# Designing a nanobody against Cas2

The target is the CRISPR-associated protein Cas2 from Hyphomicrobiales, possibly a single domain of it. The site mixes charged side chains, aromatic rings and small nonpolar groups across helices, strands and loops. A nanobody must cover the greasy parts without leaving buried polar groups short of partners. Every structure and outcome here comes from a predictive model, with no binding measured.

Target sequence: MAIYIVTYDLNTPGKDYKDLLAAIRKYTYCHALKSAFFVDSAQTAQQIRDTLMKLIDGNDSLYVMRLTGEWGSNRQMPCSAWLNDGRKF

Starting nanobody: QVQLQESGGGLVQPGGSLRLSCAASGDISDIETLGWYRQSPGKQRELVATIDDDDYAFHVYSVKGRFTISRENAKNAWYLQMNSLKPEDTGVYYCHAMDDDMLDSWGQGTQVTVSS

Backbone model:
Amino acid sequence: MAIYIVTYDLNTPGKDYKDLLAAIRKYTYCHALKSAFFVDSAQTAQQIRDTLMKLIDGNDSLYVMRLTGEWGSNRQMPCSAWLNDGRKF
Amino acid sequence: QVQLQESGGGLVQPGGSLRLSCAASGDISDIETLGWYRQSPGKQRELVATIDDDDYAFHVYSVKGRFTISRENAKNAWYLQMNSLKPEDTGVYYCHAMDDDMLDSWGQGTQVTVSS
């Protein structure tokens, strides 16, 4: 199991991206910022990227990055508590 | 805009129970996450529990098994059932809602005091 940050820049006019967000929410997740989710998964970053990239267009950008150590936040809720709730980095 | 109002706080003895309610008014159609937070004297506000729009609930370790968050969509309301209350649960409890654009809405707070 590993913790990832999934972040994106979605630029396709008129597209609502609900399928992308629903796919992210099928993982154990926390919605951290408008365009950022934490995900707890046994999959690799490349596997998560491959799943999610099917749901975006060529004008969009997506990063999936493993969180392997120190983090900090000025927001306690909800994702600082989520990150501290027995997760393995 | 979403406006939130808590109710159900009060004074209770250790081991007792309270049920907090939060009523929402305004447009809640985009609300992704509902929650309860608390602020104990001399401490920062901390998360207690959340529930998302798919009814997935998260409770922090210190309240797991004693507190239960739930929601009632027909009434635009969510609840915190607090059982087996301890003096360390004393504080001001706030309901919270966050929409899919990460806009936070907060209630005014309701006092919970657990004292013999």
């Amino acid at each position: 199991m590993a913790i990832y940050i999934v972040t994106y820049d979605l630029n396709t006019p008129g597209k609502d991206y609900k399928d992308l967000l629903a796919a992210i929410r099928k993982y154990t997740y926390c919605h951290a910022l408008k365009s950022a989710f934490f995900v707890d998964s046994a999959q690799t970053a490349q596997q998560i990227r491959d799943t999610l990239m099917k749901l975006i267009d060529g004008n969009d950008s997506l990063y999936v990055m493993r969180l392997t150590g120190e983090w900090g936040s000025n927001r306690q809720m909800p994702c600082s508590a989520w990150l501290n709730d027995g997760r393995k980095f | 805009q979403v406006q939130l109002q808590e109710s159900g706080g009060g004074l209770v003895q250790p081991g007792g129970s309270l049920r907090l309610s939060c009523a929402a008014s305004g447009d809640i159609s985009d609300i992704e996450t509902l929650g309860w937070y608390r602020q104990s004297p001399g401490k920062q506000r901390e998360l207690v529990a959340t529930i998302d729009d798919d009814d997935y609930a998260f409770h922090v370790y210190s309240v797991k098994g004693r507190f239960t968050i739930s929601r009632e969509n027909a009434k635009n309301a969510w609840y915190l059932q607090m059982n087996s209350l301890k003096p360390e649960d004393t504080g001001v409890y706030y309901c919270h809602a966050m929409d899919d654009d990460m806009l936070d809405s907060w209630g005014q707070g309701t006092q919970v005091t657990v004292s013999s």

Numbering runs sequentially along each chain, without an antibody scheme. Mutations are always in the binder, and each design is built from and compared with the reference, the best design so far.

## CDR1 and CDR2

Q: What does E to V at position 32 do?

A: The design scores below the reference. The binder's E32 hydrogen-bonds to and rests against target H31, a bond that valine's side chain cannot make. The variant has no reliable pose, so that explanation is an inference.

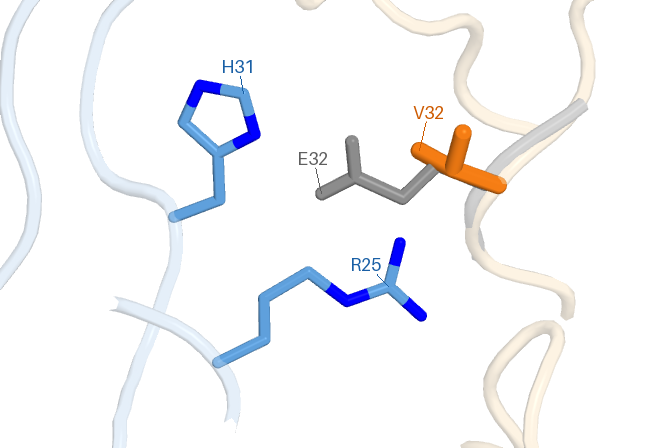
E to V at position 32, overlaid on the earlier pose near target R25 and H31, with the old side chain gray, the new one orange and target residues blue. Here and below, any dashes link polar atoms that lie close in one sampled model; the text goes by what most predictions agree on, which may be fewer bonds.

Q: How does I to V at position 28 fare?

A: It scores about level and is not kept. Neither side chain makes lasting contact with the target, so losing a methyl group here seems to matter little.

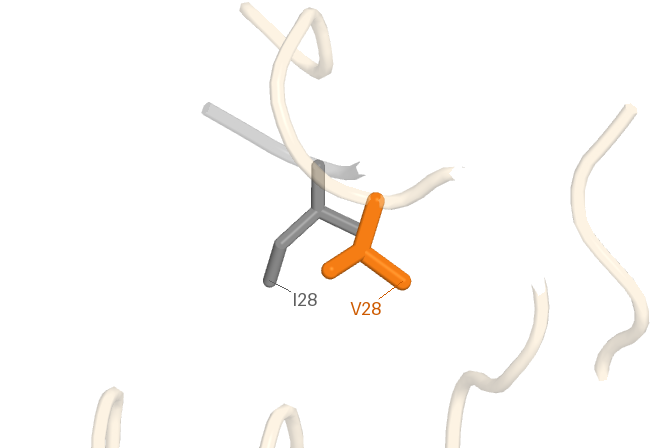
I to V at position 28, with no target residue close enough to draw.

Q: And D to Q at position 54?

A: The calculation has no clear preference, and the reference stays. A salt bridge to target R25 becomes simple packing. The binder's D52 and D53 also pair with R25 in the reference, which may make this third acid dispensable.

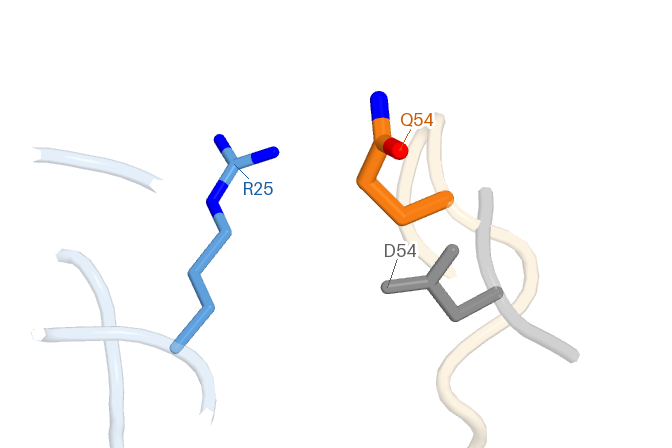
D to Q at position 54, beside target R25.

Q: What comes of F to Y at position 58?

A: This design scores above the reference and replaces it. Phenylalanine lies against target A81, W82 and D85. Tyrosine packs against W82 and R87 and hydrogen-bonds to D85 and R87, suggesting that its hydroxyl suits the polar rim of this patch.

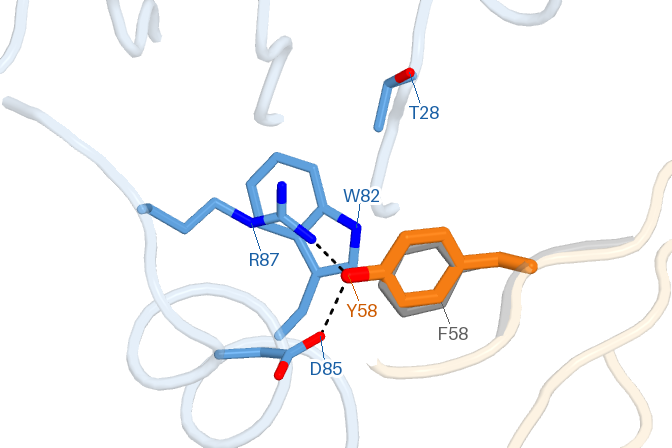
F to Y at position 58, with the old binder overlaid on the new pose, near target W82, D85 and R87.

## CDR3 and the neighbouring loops

Q: What happens with D to Y at position 101?

A: The calculation strongly disfavors it. Aspartate only grazes target K34, and the variant cannot be placed with confidence. The ring may fit this loop poorly, but so faint a contact does not explain the drop.

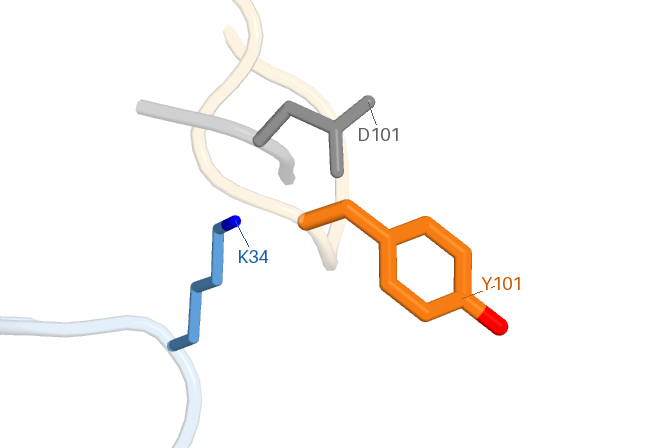
D to Y at position 101, near target K34.

Q: What about L to M at position 34, D to I at 52, Y to T at 56 and M to R at 102 together?

A: The combination is favored, and all four mutations enter the reference. Binder R102 keeps methionine's packing against target H31 and L33 and adds a hydrogen bond to the H31 backbone. I52 trades polar links to target R25 and Y29 for packing against C30. T56 gives up contact with target Y29, and position 34 has no stable contact before or after.

The pose also shifts: binder E32 pairs with target R25, T33 meets P78, and Y37 bonds to the Q76 backbone. No single mutation can take the credit.

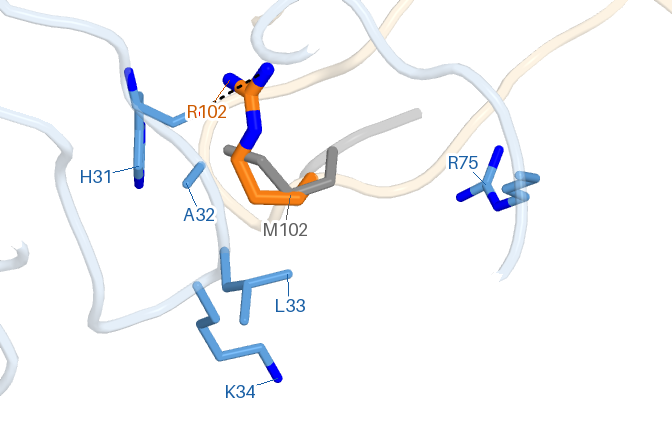
M to R at position 102, with target H31, A32, L33, K34 and R75.

Q: How does D to S at position 101 compare?

A: It scores much like the reference, which stays. Packing against target K34 fades to a light touch, so a negative charge appears unnecessary here.

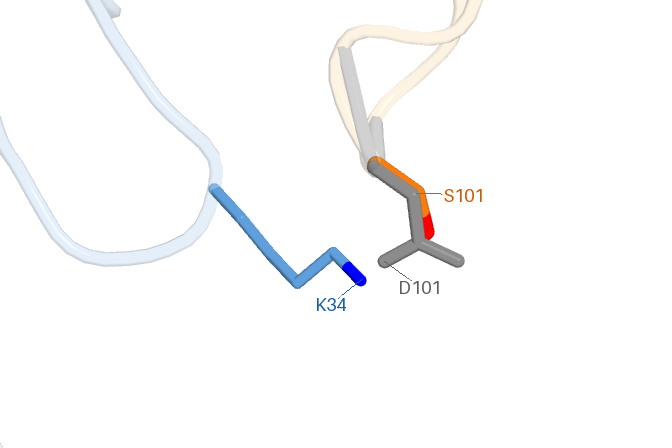
D to S at position 101, near target K34.

Q: What is the effect of D to Y at position 104?

A: The design scores far below the reference. Binder D104 forms a salt bridge with target R75, and the tyrosine variant yields no trustworthy pose. Losing that charge pair is a plausible cause, though added bulk may contribute.

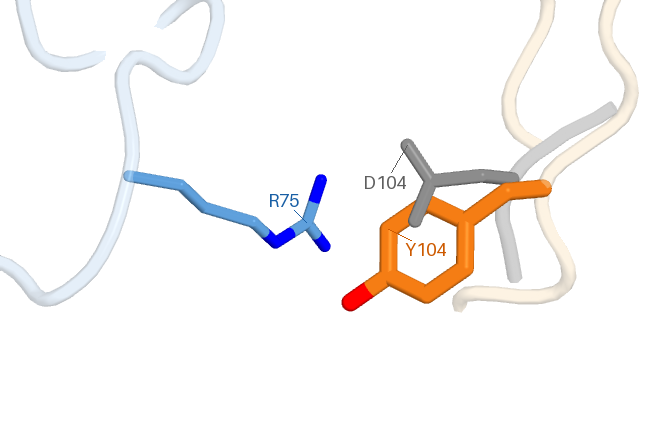
D to Y at position 104, overlaid on the earlier pose beside target R75.

Q: Where does E to L at position 32 land?

A: Far below the reference. Glutamate now both pairs with target R25 and hydrogen-bonds to H31, and leucine can do neither. As with valine, the pose becomes uncertain, suggesting that hydrocarbon cannot stand in for this carboxylate.

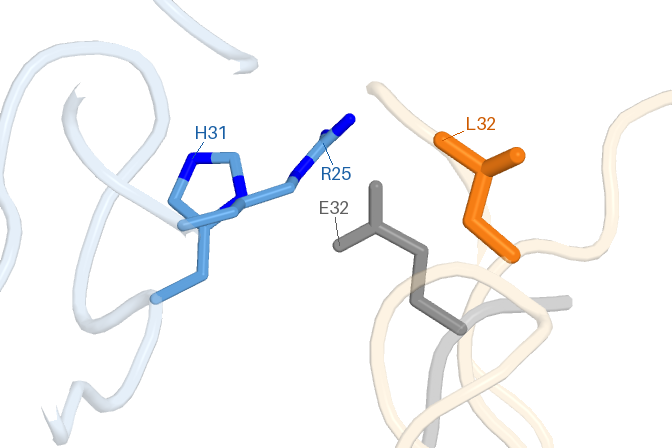
E to L at position 32, near target R25 and H31.

Q: What does R to F at position 102 bring?

A: It is heavily disfavored. The ring lies along target H31, A32, L33 and K34, but the hydrogen bond to the H31 backbone is gone, and binder H96 and M98 lose contact with target P78. Broader packing apparently does not make up for these losses.

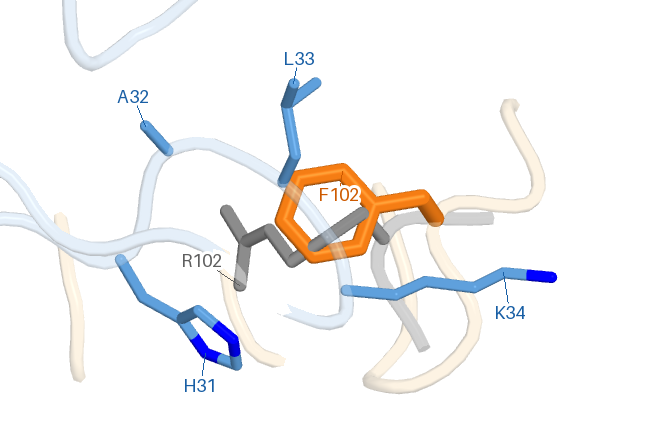
R to F at position 102, along target H31 to K34.

Q: And R to N at position 102?

A: This also scores far below the reference. Asparagine bonds to the backbone of target A32 instead of H31 and packs only against L33. Arginine's advantage may lie in combining a long stem for packing with a tip that donates hydrogen bonds.

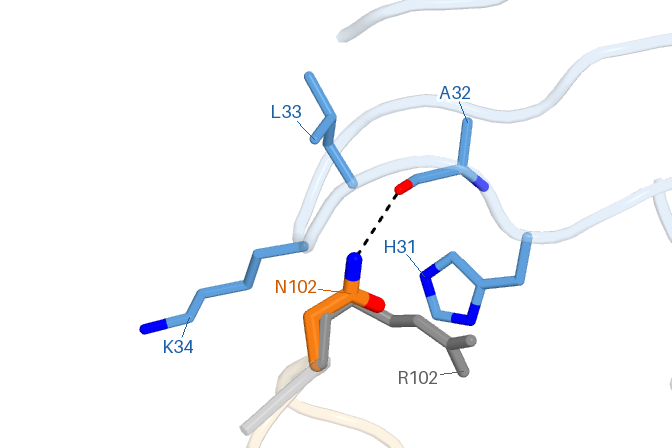
R to N at position 102, along target H31 to K34.

Q: What follows from D to T at position 100, D to S at 101, R to G at 102 and D to G at 104?

A: The calculation disfavors the set by a wide margin. Binder T100 packs against target R25 and S101 makes only glancing contacts. The glycines remove the hydrogen bond to the target's H31 backbone and the salt bridge to R75, and the framework's bonds to target Q76 vanish too. The glycines are likely culprits, although this design does not isolate them.

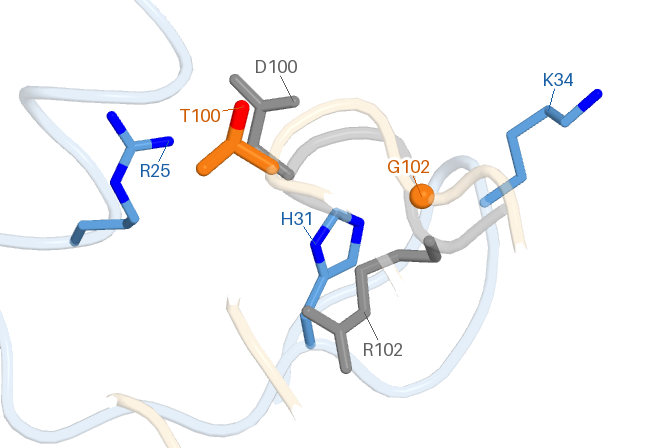
R to G at position 102 and D to T at 100, with the old binder overlaid on the new pose, near target R25, H31 and K34.

## The W82 patch and the loops across the site

Q: What does Y to L at position 58 do?

A: The design scores above the reference and takes its place. Leucine retains packing against target A81, W82 and D85 while dropping tyrosine's hydrogen bond to R87. In this pose, neither ring nor hydroxyl seems essential, though the contacts do not explain the gain.

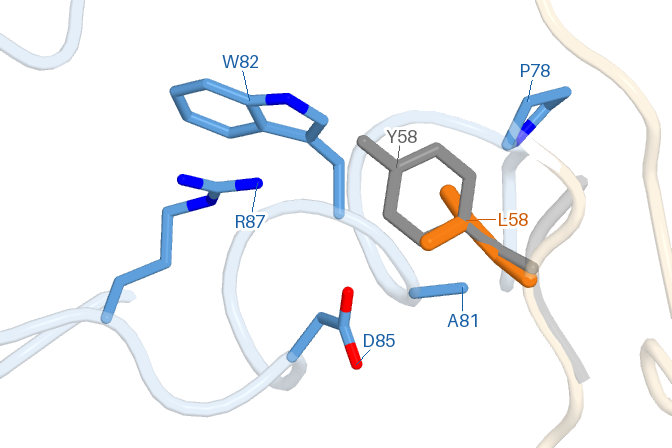
Y to L at position 58, near target A81, W82, D85 and R87.

Q: How do E to M at position 32, L to F at 58, D to E at 100 and R to M at 102 fare together?

A: They score below the reference. Binder M32 loses the links to target R25 and H31. M102 packs against target H31, L33 and K34 and bonds through its backbone to R75, but lacks arginine's bond to H31. F58 covers the same patch as leucine, and E100 only brushes target K34. The lost polar contacts may be responsible, but the effects cannot be separated.

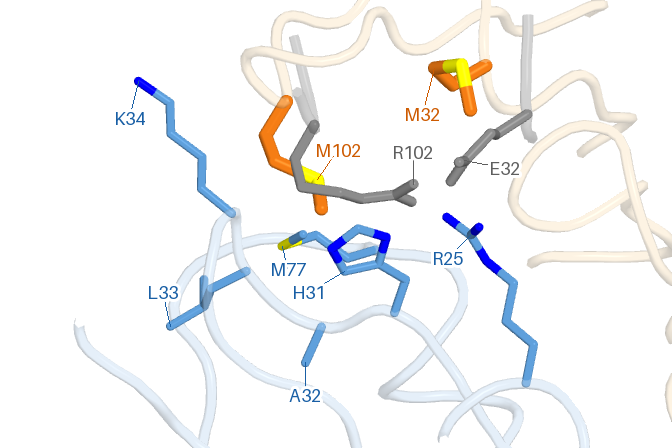
R to M at position 102 and E to M at 32, near target R25, H31, L33 and K34.

Q: What about D to R at position 101?

A: The score is essentially unchanged, and the mutation is not kept. Arginine puts a like charge near target K34, which aspartate hardly contacts. Together with the serine result, this suggests that charge matters little at this position.

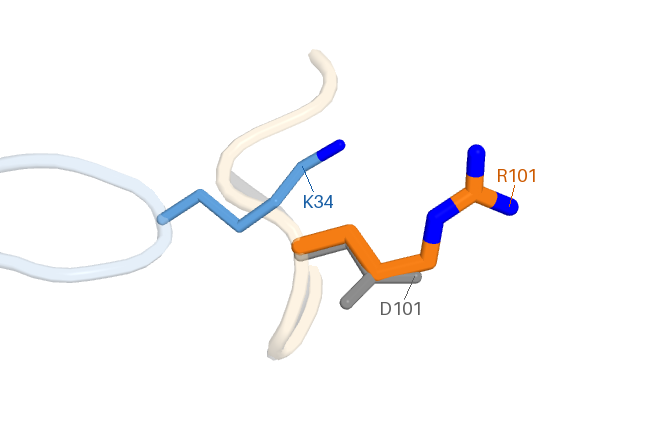
D to R at position 101, near target K34.

Q: What results from D to H at position 54, L to R at 58, M to Y at 98 and D to S at 101?

A: The design is strongly disfavored. Binder H54 packs against target Y29, but R58 leaves the W82 patch, Y98 loosens methionine's contact with P78, and S101 only skims H31 and K34. The pose shifts, breaking the framework's bonds to target Q76 and binder D53's salt bridge to R25. Lost nonpolar packing may contribute, but no one mutation can be blamed.

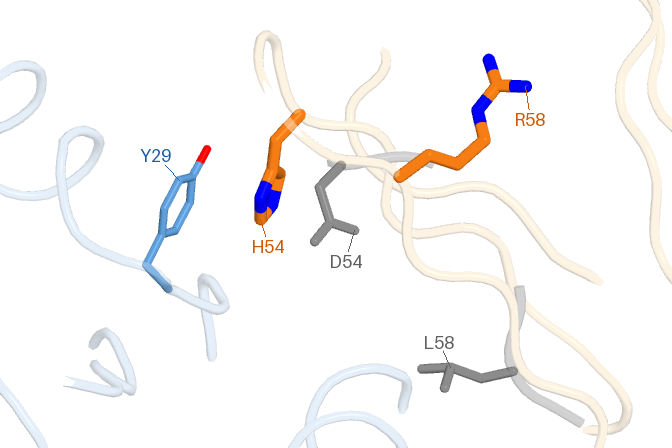
L to R at position 58 and D to H at 54, with the old binder overlaid on the new pose, near target Y29.

## The whole interface

Q: Which design is best overall?

A: The one carrying M34, I52, T56, L58 and R102. It scores far above the starting nanobody, and its predicted interface is confident.

Its sequence: QVQLQESGGGLVQPGGSLRLSCAASGDISDIETMGWYRQSPGKQRELVATIIDDDTALHVYSVKGRFTISRENAKNAWYLQMNSLKPEDTGVYYCHAMDDDRLDSWGQGTQVTVSS

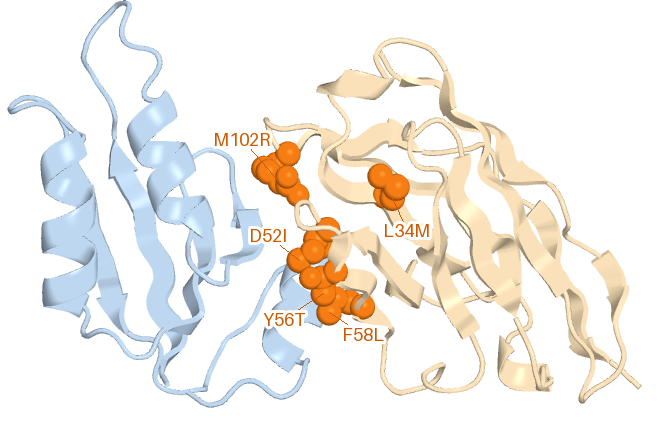
The final complex, with the target pale blue, the binder pale orange and side chains that differ from the start as orange spheres.

Q: What does this target want from a binder?

A: The predictions favor glutamate at binder position 32, facing target R25 and H31, and aspartate at 104, facing R75. At 102 they favor arginine, which packs along the strand at target H31 and L33 and bonds to its backbone. At 58 they favor leucine against target A81, W82 and D85.

Other modelled contacts support these without having been tested singly. Binder T33, T50 and M98 surround target P78, I52 meets C30, Y37 and L47 bond to Q76, D53 pairs with R25, and K64 pairs with D85.

Positions 28 and 54 tolerate the modest changes tried alone, and 101 accepts serine or either charge. The predictions argue against nonpolar residues at 32, tyrosine at 101 or 104, phenylalanine or asparagine at 102, and stripping CDR3 of its charged side chains.